User: A lysine in a surface loop stands out at this site on a bacterial PemK family transcriptional regulator. How does the starting nanobody meet it?

Target: MAARVNHGEIWLYRFKAPDKRRPVLVLSRQEAIPLLHTVMVAPVTSTIRDAPSQVVVGIDEGMKGPSAISLDHVQTVERSRLVQYVGALGPAKRREVCRALTIATGCV

Starting nanobody: QLQLVESGGGLVQAGGSMRLSCAASRNIDFDYMGWHRQAPGKQRELVAKIENGRIYYADSVKGRFTISRDNTKNTVYLQMNSLKVEDTAVYYCAAGDKDEFYLYWGQGTQVTVSS

Predicted complex (target, then binder):
């Protein structure tokens, strides 16, 4: 049985080509995830740039060390290509993501 | 595909002992191997790790749990002694490839400590 993907989780996303796996944060609201073939995600990168649209994550969120969620690069991906759970955000990091997303999208 | 396979979980009475094992399905140069746990309604937390030869334990398990690693088999162990009801959780093996910045996880094994 395939594990259910949930809002606020970090999963490995499997690219079509090259065959590469990268962690992404699941942004889609929980209610939409089972209804759609795709989900909105933000990539996690090992490059931290101290941008207001990045959120730093680490061991508590499933990374080996400091990494950043980049809200400037939100994309929609096939839900079926989220292949392995990596971790999840706690409440404080979820609030940071909401603030960073407001900045990334130009909302006040 | 790399898989981490945990074994050894189950039901145990408080004060008892249990040993968890986790084997990697491929021979990869891991610079991180460890155990995390998640109790119902709580966030997953680090229990113990070996990272570049350095051992760390969470305060809640120091003196009761021992982590060890067999590099020839890419296997990590968690010896759990003096178990308490609050140790009840799903225990996950984690491993980090030296060339990646995220952790691989096993599917988890349930440990239930009854009073």
């Amino acid at each position: 049985m395939a594990a259910r993907v949930n809002h606020g989780e970090i999963w490995l996303y499997r690219f079509k080509a090259p065959d590469k796996r990268r962690p992404v944060l699941v942004l889609s609201r929980q209610e939409a995830i089972p209804l759609l073939h795709t989900v909105m995600v933000a990539p996690v990168t090992s490059t931290i740039r101290d941008a207001p649209s990045q959120v730093v994550v680490g061991i508590d969120e499933g990374m080996k060390g400091p990494s950043a969620i980049s809200l400037d690069h939100v994309q929609t991906v096939e839900r079926s290509r989220l292949v392995q759970y990596v971790g999840a955000l706690g409440p404080a990091k979820r609030r940071e993501v909401c603030r960073a997303l407001t900045i990334a999208t130009g909302c006040v | 595909q790399l898989q981490l396979v945990e074994s050894g979980g189950g039901l145990v009475q408080a004060g008892g002992s249990m040993r968890l094992s986790c084997a990697a399905s491929r021979n990869i140069d891991f610079d991180y191997m460890g155990w995390h746990r998640q109790a119902p309604g709580k966030q997953r937390e680090l229990v113990a790790k070996i990272e570049n030869g350095r051992i760390y334990y969470a305060d809640s398990v120091k003196g009761r749990f021992t982590i060890s690693r067999d590099n020839t088999k890419n296997t990590v162990y968690l010896q759990m002694n003096s178990l308490k009801v609050e140790d009840t959780a799903v225990y996950y093996c984690a491993a980090g490839d030296k060339d990646e910045f995220y952790l691989y996880w096993g599917q988890g094994t349930q440990v239930t400590v009854s009073s």

Expert: The structures here are models, and every binding outcome is predicted from them, not measured. Numbering runs sequentially along each chain, without an antibody scheme.

That lysine is target Lys64. It forms a salt bridge with binder Asp31 in CDR1 and hydrogen bonds with the CDR3 backbone at Asp97, Glu100 and Phe101. The binder's Phe101, Tyr102 and Leu103 side chains rest on the surrounding surface, and its framework Trp105 lies against target Val86. This design is the initial template.

User: What does Glu100Asp in CDR3 do?

Expert: Predicted binding is essentially unchanged, so the template stays. Binder Glu100 has a salt bridge to target Arg22 as well as its backbone bond to Lys64. Aspartate keeps the charge with a shorter reach. Its placement is uncertain, but the exact length of this acid seems to matter little.

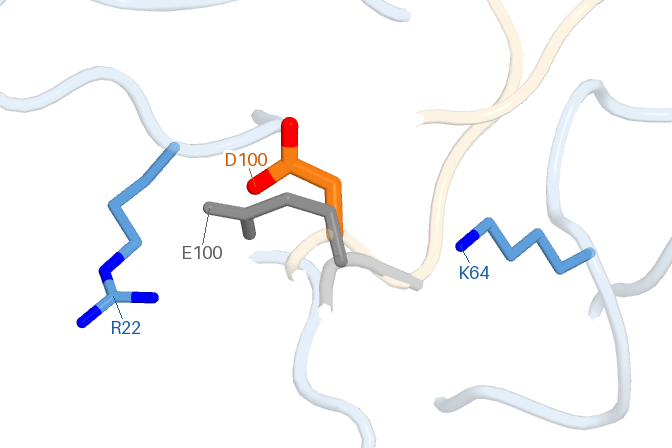
Glu100Asp beside target Arg22 and Lys64, with the old side chain in gray, the new one in orange and target residues in blue. Here and below, any dashes link polar atoms that lie close in one sampled model; a bond that most other predictions lack is treated as absent in the text.

User: And Asp31Leu in CDR1 together with Phe101Leu in CDR3?

Expert: The pair ranks worse. Leucine at binder position 31 cannot form the salt bridge to target Lys64. The other mutation removes a ring nestled among target Pro23, Val44, Thr45, Ser46, Met63 and Ser67. No reliable pose emerges, and this step cannot divide the cost between them.

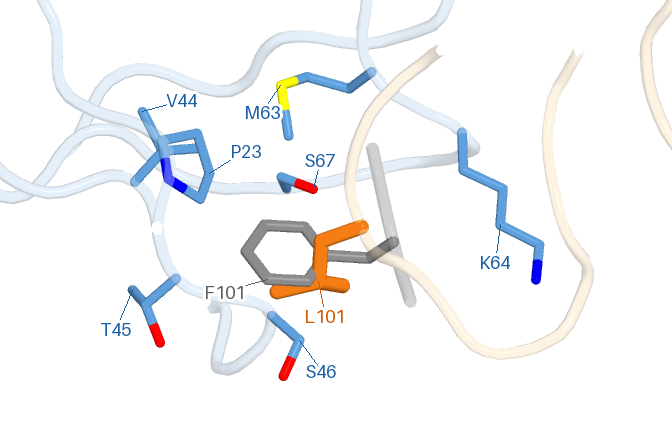
Phe101Leu among target Pro23, Val44, Met63 and Lys64.

User: What about Phe101Leu alone?

Expert: It too is predicted to diminish binding, so it carries a cost even with Asp31 intact. The new contacts are unresolved. Leucine is hydrophobic, but its smaller, branched side chain probably covers this patch less well than a flat ring.

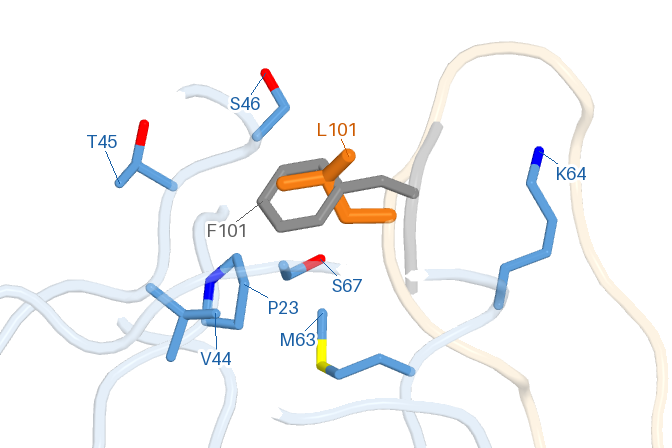
Phe101Leu with target Val44, Thr45, Ser46 and Ser67.

User: How does Tyr102Thr, next along the loop, fare?

Expert: Predicted binding is reduced. Binder Tyr102 leans on target Leu12 and Pro23, both nonpolar. The model cannot place the variant with confidence, though threonine is plausibly too short to span them.

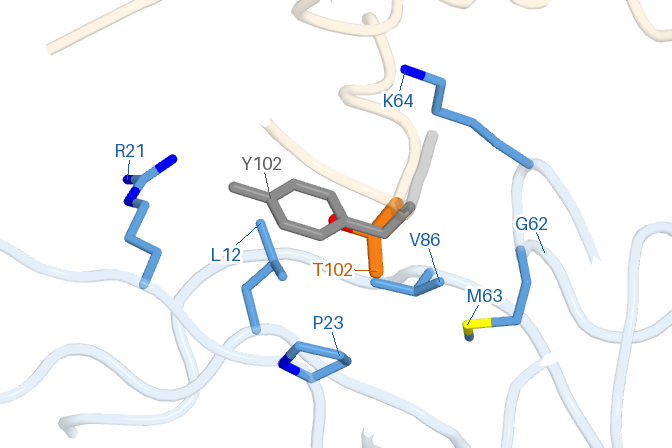
Tyr102Thr near target Leu12, Pro23 and Met63.

User: What happens with Glu51Arg in CDR2?

Expert: This is predicted to boost binding, and Arg51 joins the template. The glutamate only grazes target Lys64, whereas arginine lies against it and donates a hydrogen bond to its backbone. In this setting, those contacts may outweigh having two positive charges close together.

The interface also shifts elsewhere, which makes the cause less certain. Binder Tyr104 gains contact with target Gln84, while binder Arg44 leaves target Tyr85 and binder Trp105 loses its backbone bond to Gln84.

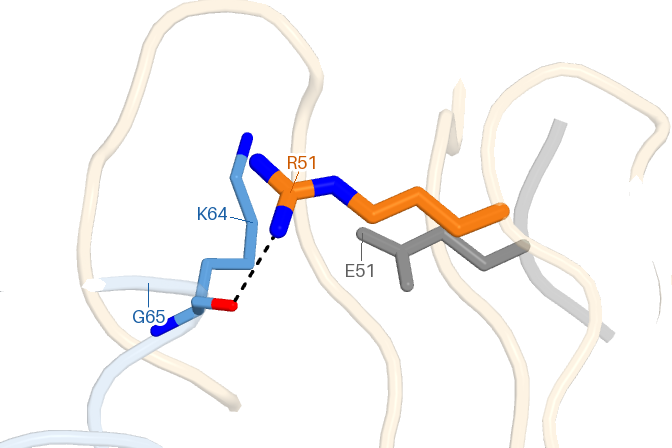
Glu51Arg beside target Lys64 and Gly65.

User: With Arg51 in place, what does Asp97Trp in CDR3 do?

Expert: It ranks far worse and is not kept. Binder Asp97 bonds to target Lys64 through its backbone, which tryptophan could also do in principle. With no dependable pose for the variant, the contacts do not explain the drop.

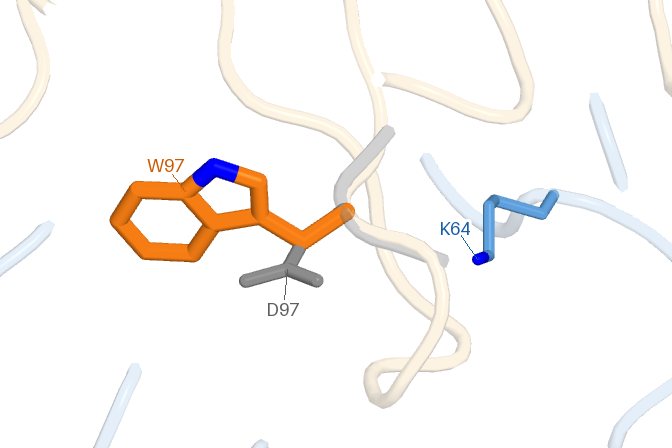
Asp97Trp next to target Lys64.

User: And Phe101Pro?

Expert: The variant is predicted to bind much more weakly. Binder Phe101 supplies both aromatic packing and a main-chain hydrogen bond with the backbone of target Lys64. Proline offers far less surface and restricts the loop's shape. Either could matter, although the resulting structure is uncertain.

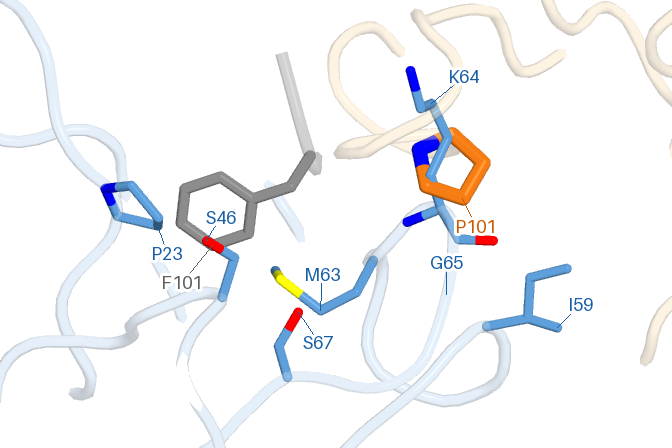
Phe101Pro laid onto the template's pose, near target Pro23, Ser46, Met63 and Lys64.

User: What about Lys98Trp with Phe101His, both in CDR3?

Expert: Together they are predicted to be strongly deleterious. Binder Lys98 only brushes target Lys64, and tryptophan adds considerable bulk there. Histidine keeps a ring at position 101, but a smaller, more polar one that may suit target Pro23, Val44 and Met63 poorly. There is no trustworthy pose, and neither mutation is isolated.

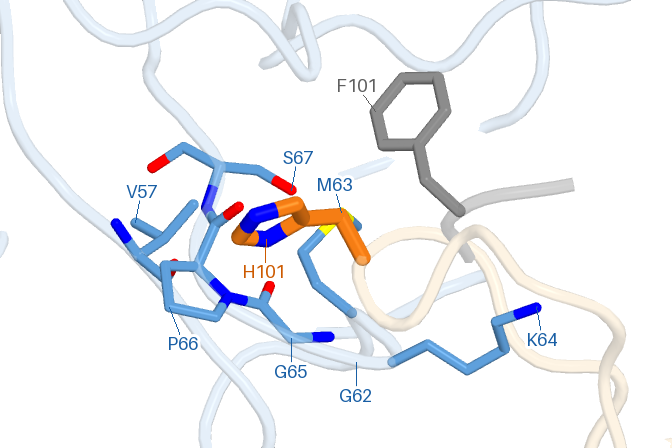
Phe101His overlaid on the template's pose, with target Met63, Lys64, Pro66 and Ser67.

User: How does Tyr102Asp compare with the template?

Expert: Predicted binding is sharply reduced. In the current template, Tyr102 covers target Met63 as well as Leu12 and Pro23. Aspartate's position is unclear, but it likely gives up that packing and brings a charge, which prefers water, to a nonpolar surface.

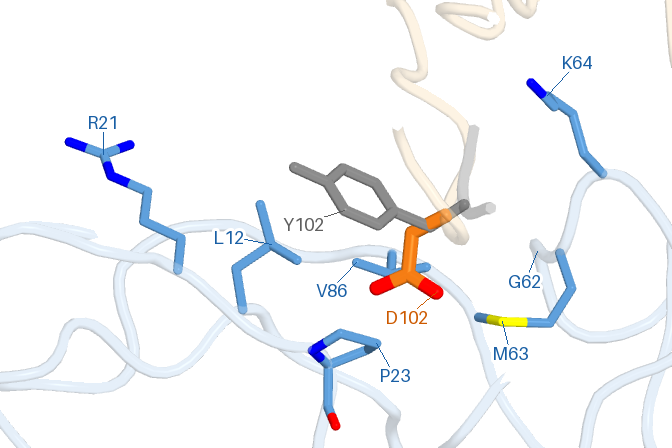
Tyr102Asp superimposed on the template's pose, near target Leu12, Pro23 and Met63.

User: What does Phe101Asn do?

Expert: It ranks worse. The variant has no firm placement, but a small polar amide presumably cannot replace the ring's broad contact with the target around Pro23, Val44 and Met63.

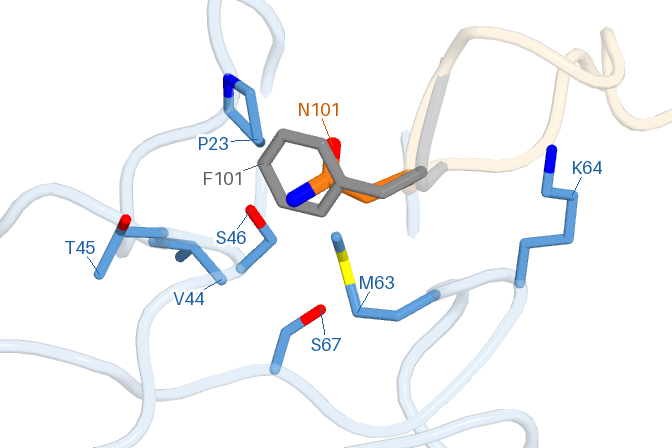
Phe101Asn among target Pro23, Val44, Ser46 and Met63.

User: And Tyr102Glu?

Expert: This is predicted to diminish binding greatly, as aspartate is. Extra length apparently does not help an acid stand in for the ring against target Leu12, Pro23 and Met63. The pose is again uncertain, but all three replacements fit a preference for a large, uncharged side chain.

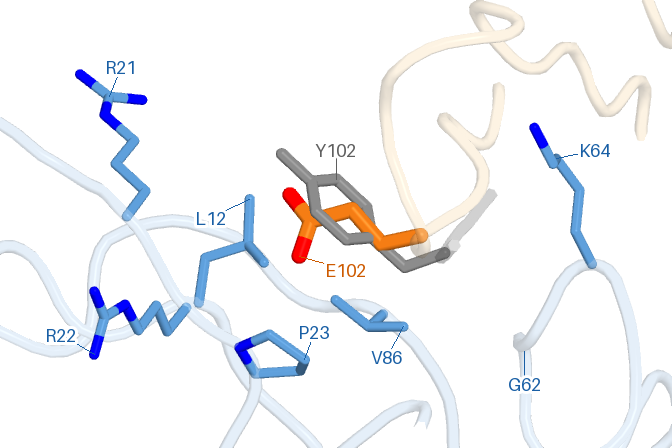
Tyr102Glu laid onto the template's pose, near target Leu12, Arg21, Arg22 and Pro23.

User: What happens with Leu103Gln, also in CDR3?

Expert: Weaker binding is predicted. Binder Leu103 lies along target Gly62, Met63 and Lys64, and its main chain hydrogen bonds with that of Gly62. Glutamine is similar in size but polar, so it may sit less comfortably on this loop. Its own contacts cannot be assigned reliably.

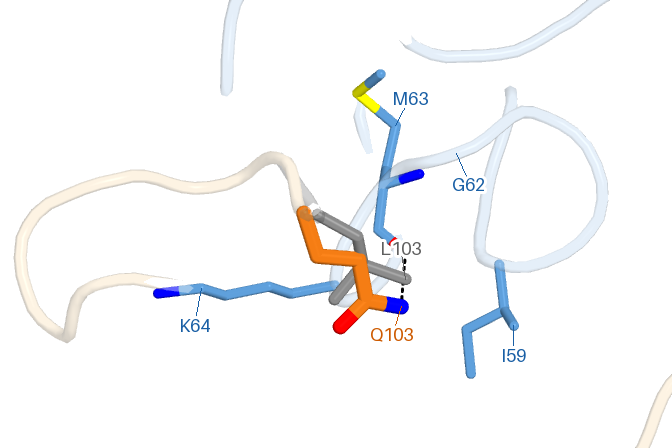
Leu103Gln beside target Ile59, Gly62, Met63 and Lys64.

User: And Glu100Asp combined with Leu103Asp?

Expert: That ranks far worse, so the template still carries only Glu51Arg. Here binder Glu100 contacts target Lys64 through its backbone, and shortening it is about neutral in the starting design. Suspicion therefore falls on Leu103Asp, which trades hydrophobic packing for a charge. This remains an inference, since the pose is unresolved and that mutation is not tested alone.

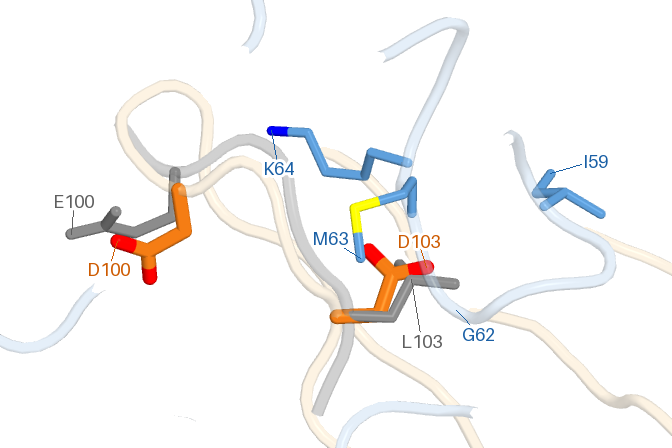
Leu103Asp and Glu100Asp overlaid on the template's pose, with target Ile59, Gly62, Met63 and Lys64.

User: What about Asp97Trp with Tyr104Asn, both in CDR3?

Expert: Predicted binding is greatly improved, and both mutations enter the template. Binder Tyr104 rests against target Gln84, whereas the smaller Asn104 hydrogen bonds to it, a natural pairing for two amides. Binder Trp97 keeps the backbone bond to target Lys64.

Asp97Trp alone ranks far worse on the same template, so Tyr104Asn makes the difference when Trp97 is present. Perhaps the loop accommodates a new large ring once another is gone. Whether Asn104 would help without Trp97 is unknown.

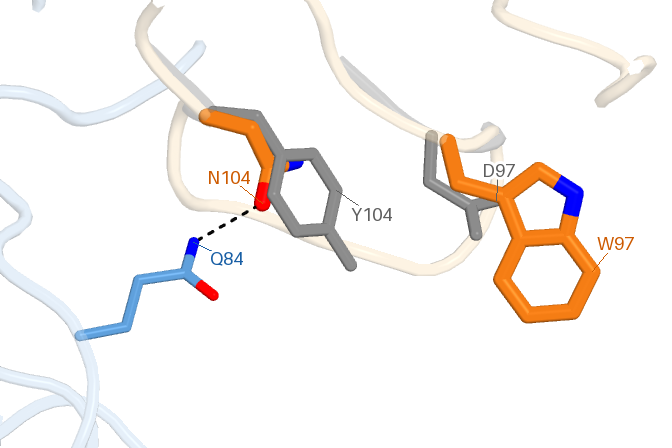
Asp97Trp and Tyr104Asn, shown with target Gln84.

User: What does Gly96Ala, near the start of CDR3, do?

Expert: The variant is predicted to bind more tightly and becomes the template. Glycine hardly reaches target Lys64, while alanine's methyl group settles against it. Framework contacts appear too: binder His36 with target Ile59, and binder Gln43 with target Asp60. The methyl probably fills a small gap and may also steady the loop.

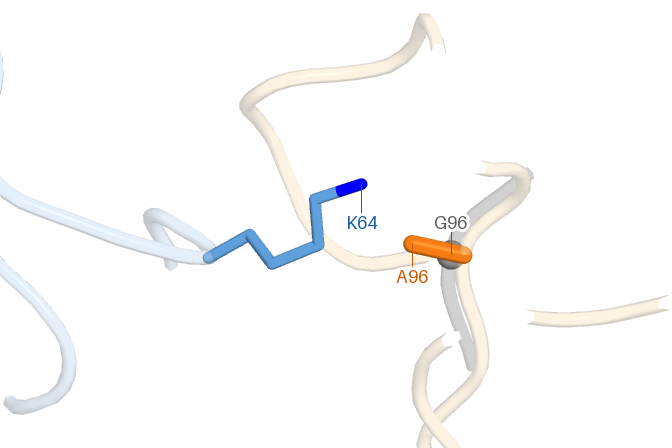
Gly96Ala next to target Lys64.

User: How about Lys98Asp with Phe101Pro?

Expert: This step is predicted to be strongly deleterious and is set aside. Both binder positions keep their backbone bonds to target Lys64, and Asp98 gains no salt bridge. Pro101 loses all of the phenylalanine's packing. Elsewhere, binder Tyr102 trades target Pro23 for Val86, while binder Gln43 and Trp105 lose their packing against target Asp60 and Tyr85, respectively.

The missing ring is the likely cause, in line with the earlier proline result, though a contribution from Lys98Asp cannot be excluded.

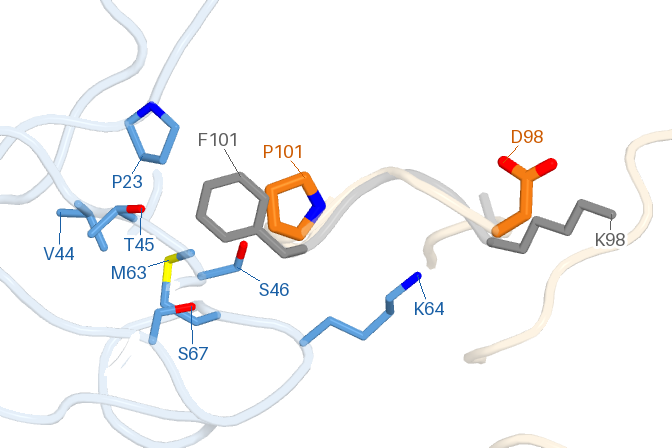
Phe101Pro and Lys98Asp with target Pro23, Val44, Met63 and Lys64.

User: And Arg51Glu, restoring the original CDR2 residue?

Expert: It is predicted to be neutral, so the template keeps Arg51. Glutamate gives up the packing and hydrogen bond with target Lys64, leaving only a glancing contact, but it also removes the neighboring like charge. Arginine's earlier advantage seems to depend on the rest of the binder, and these contacts do not show why.

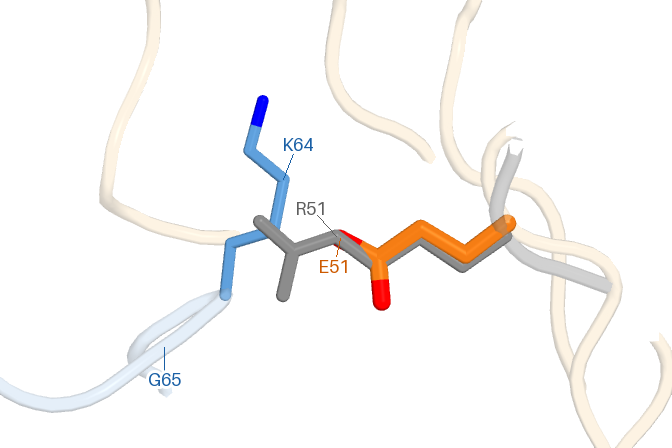
Arg51Glu beside target Lys64 and Gly65.

User: Which design is best overall?

Expert: The one carrying Glu51Arg, Gly96Ala, Asp97Trp and Tyr104Asn. It ranks far better than the start, and its interface is modeled with confidence.

Final nanobody: QLQLVESGGGLVQAGGSMRLSCAASRNIDFDYMGWHRQAPGKQRELVAKIRNGRIYYADSVKGRFTISRDNTKNTVYLQMNSLKVEDTAVYYCAAAWKDEFYLNWGQGTQVTVSS

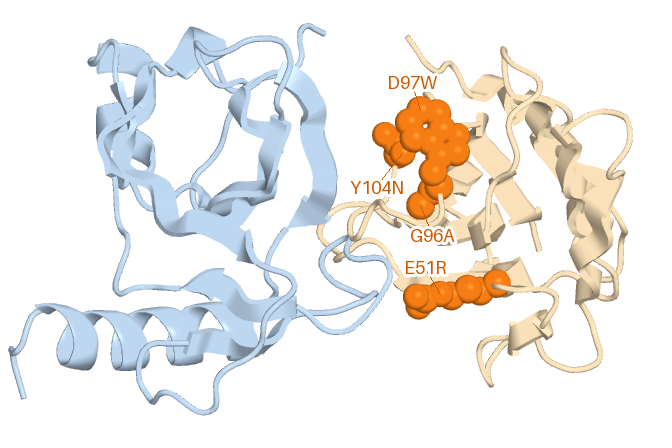
The whole final complex, with the target in pale blue, the binder in pale orange and side chains that differ from the start as orange spheres.

User: So what does this target want from a binder?

Expert: The predictions favor surrounding target Lys64, with CDR3 backbone hydrogen bonds, an acid at binder position 31 and alanine's methyl at 96. Arginine at 51 adds contact but appears dispensable in the final design.

They also favor a hydrophobic stretch in CDR3: phenylalanine at 101 for the patch around target Pro23, Val44 and Met63, tyrosine at 102 over target Leu12 and Pro23, and leucine at 103 along the lysine's loop. Asparagine at binder position 104 suits target Gln84, at least alongside Trp97.

The changes to avoid, by these predictions, are smaller or more polar residues at 101 and 102, especially proline at 101 and acids at 102, polar replacements at 103, and tryptophan at 97 while Tyr104 remains.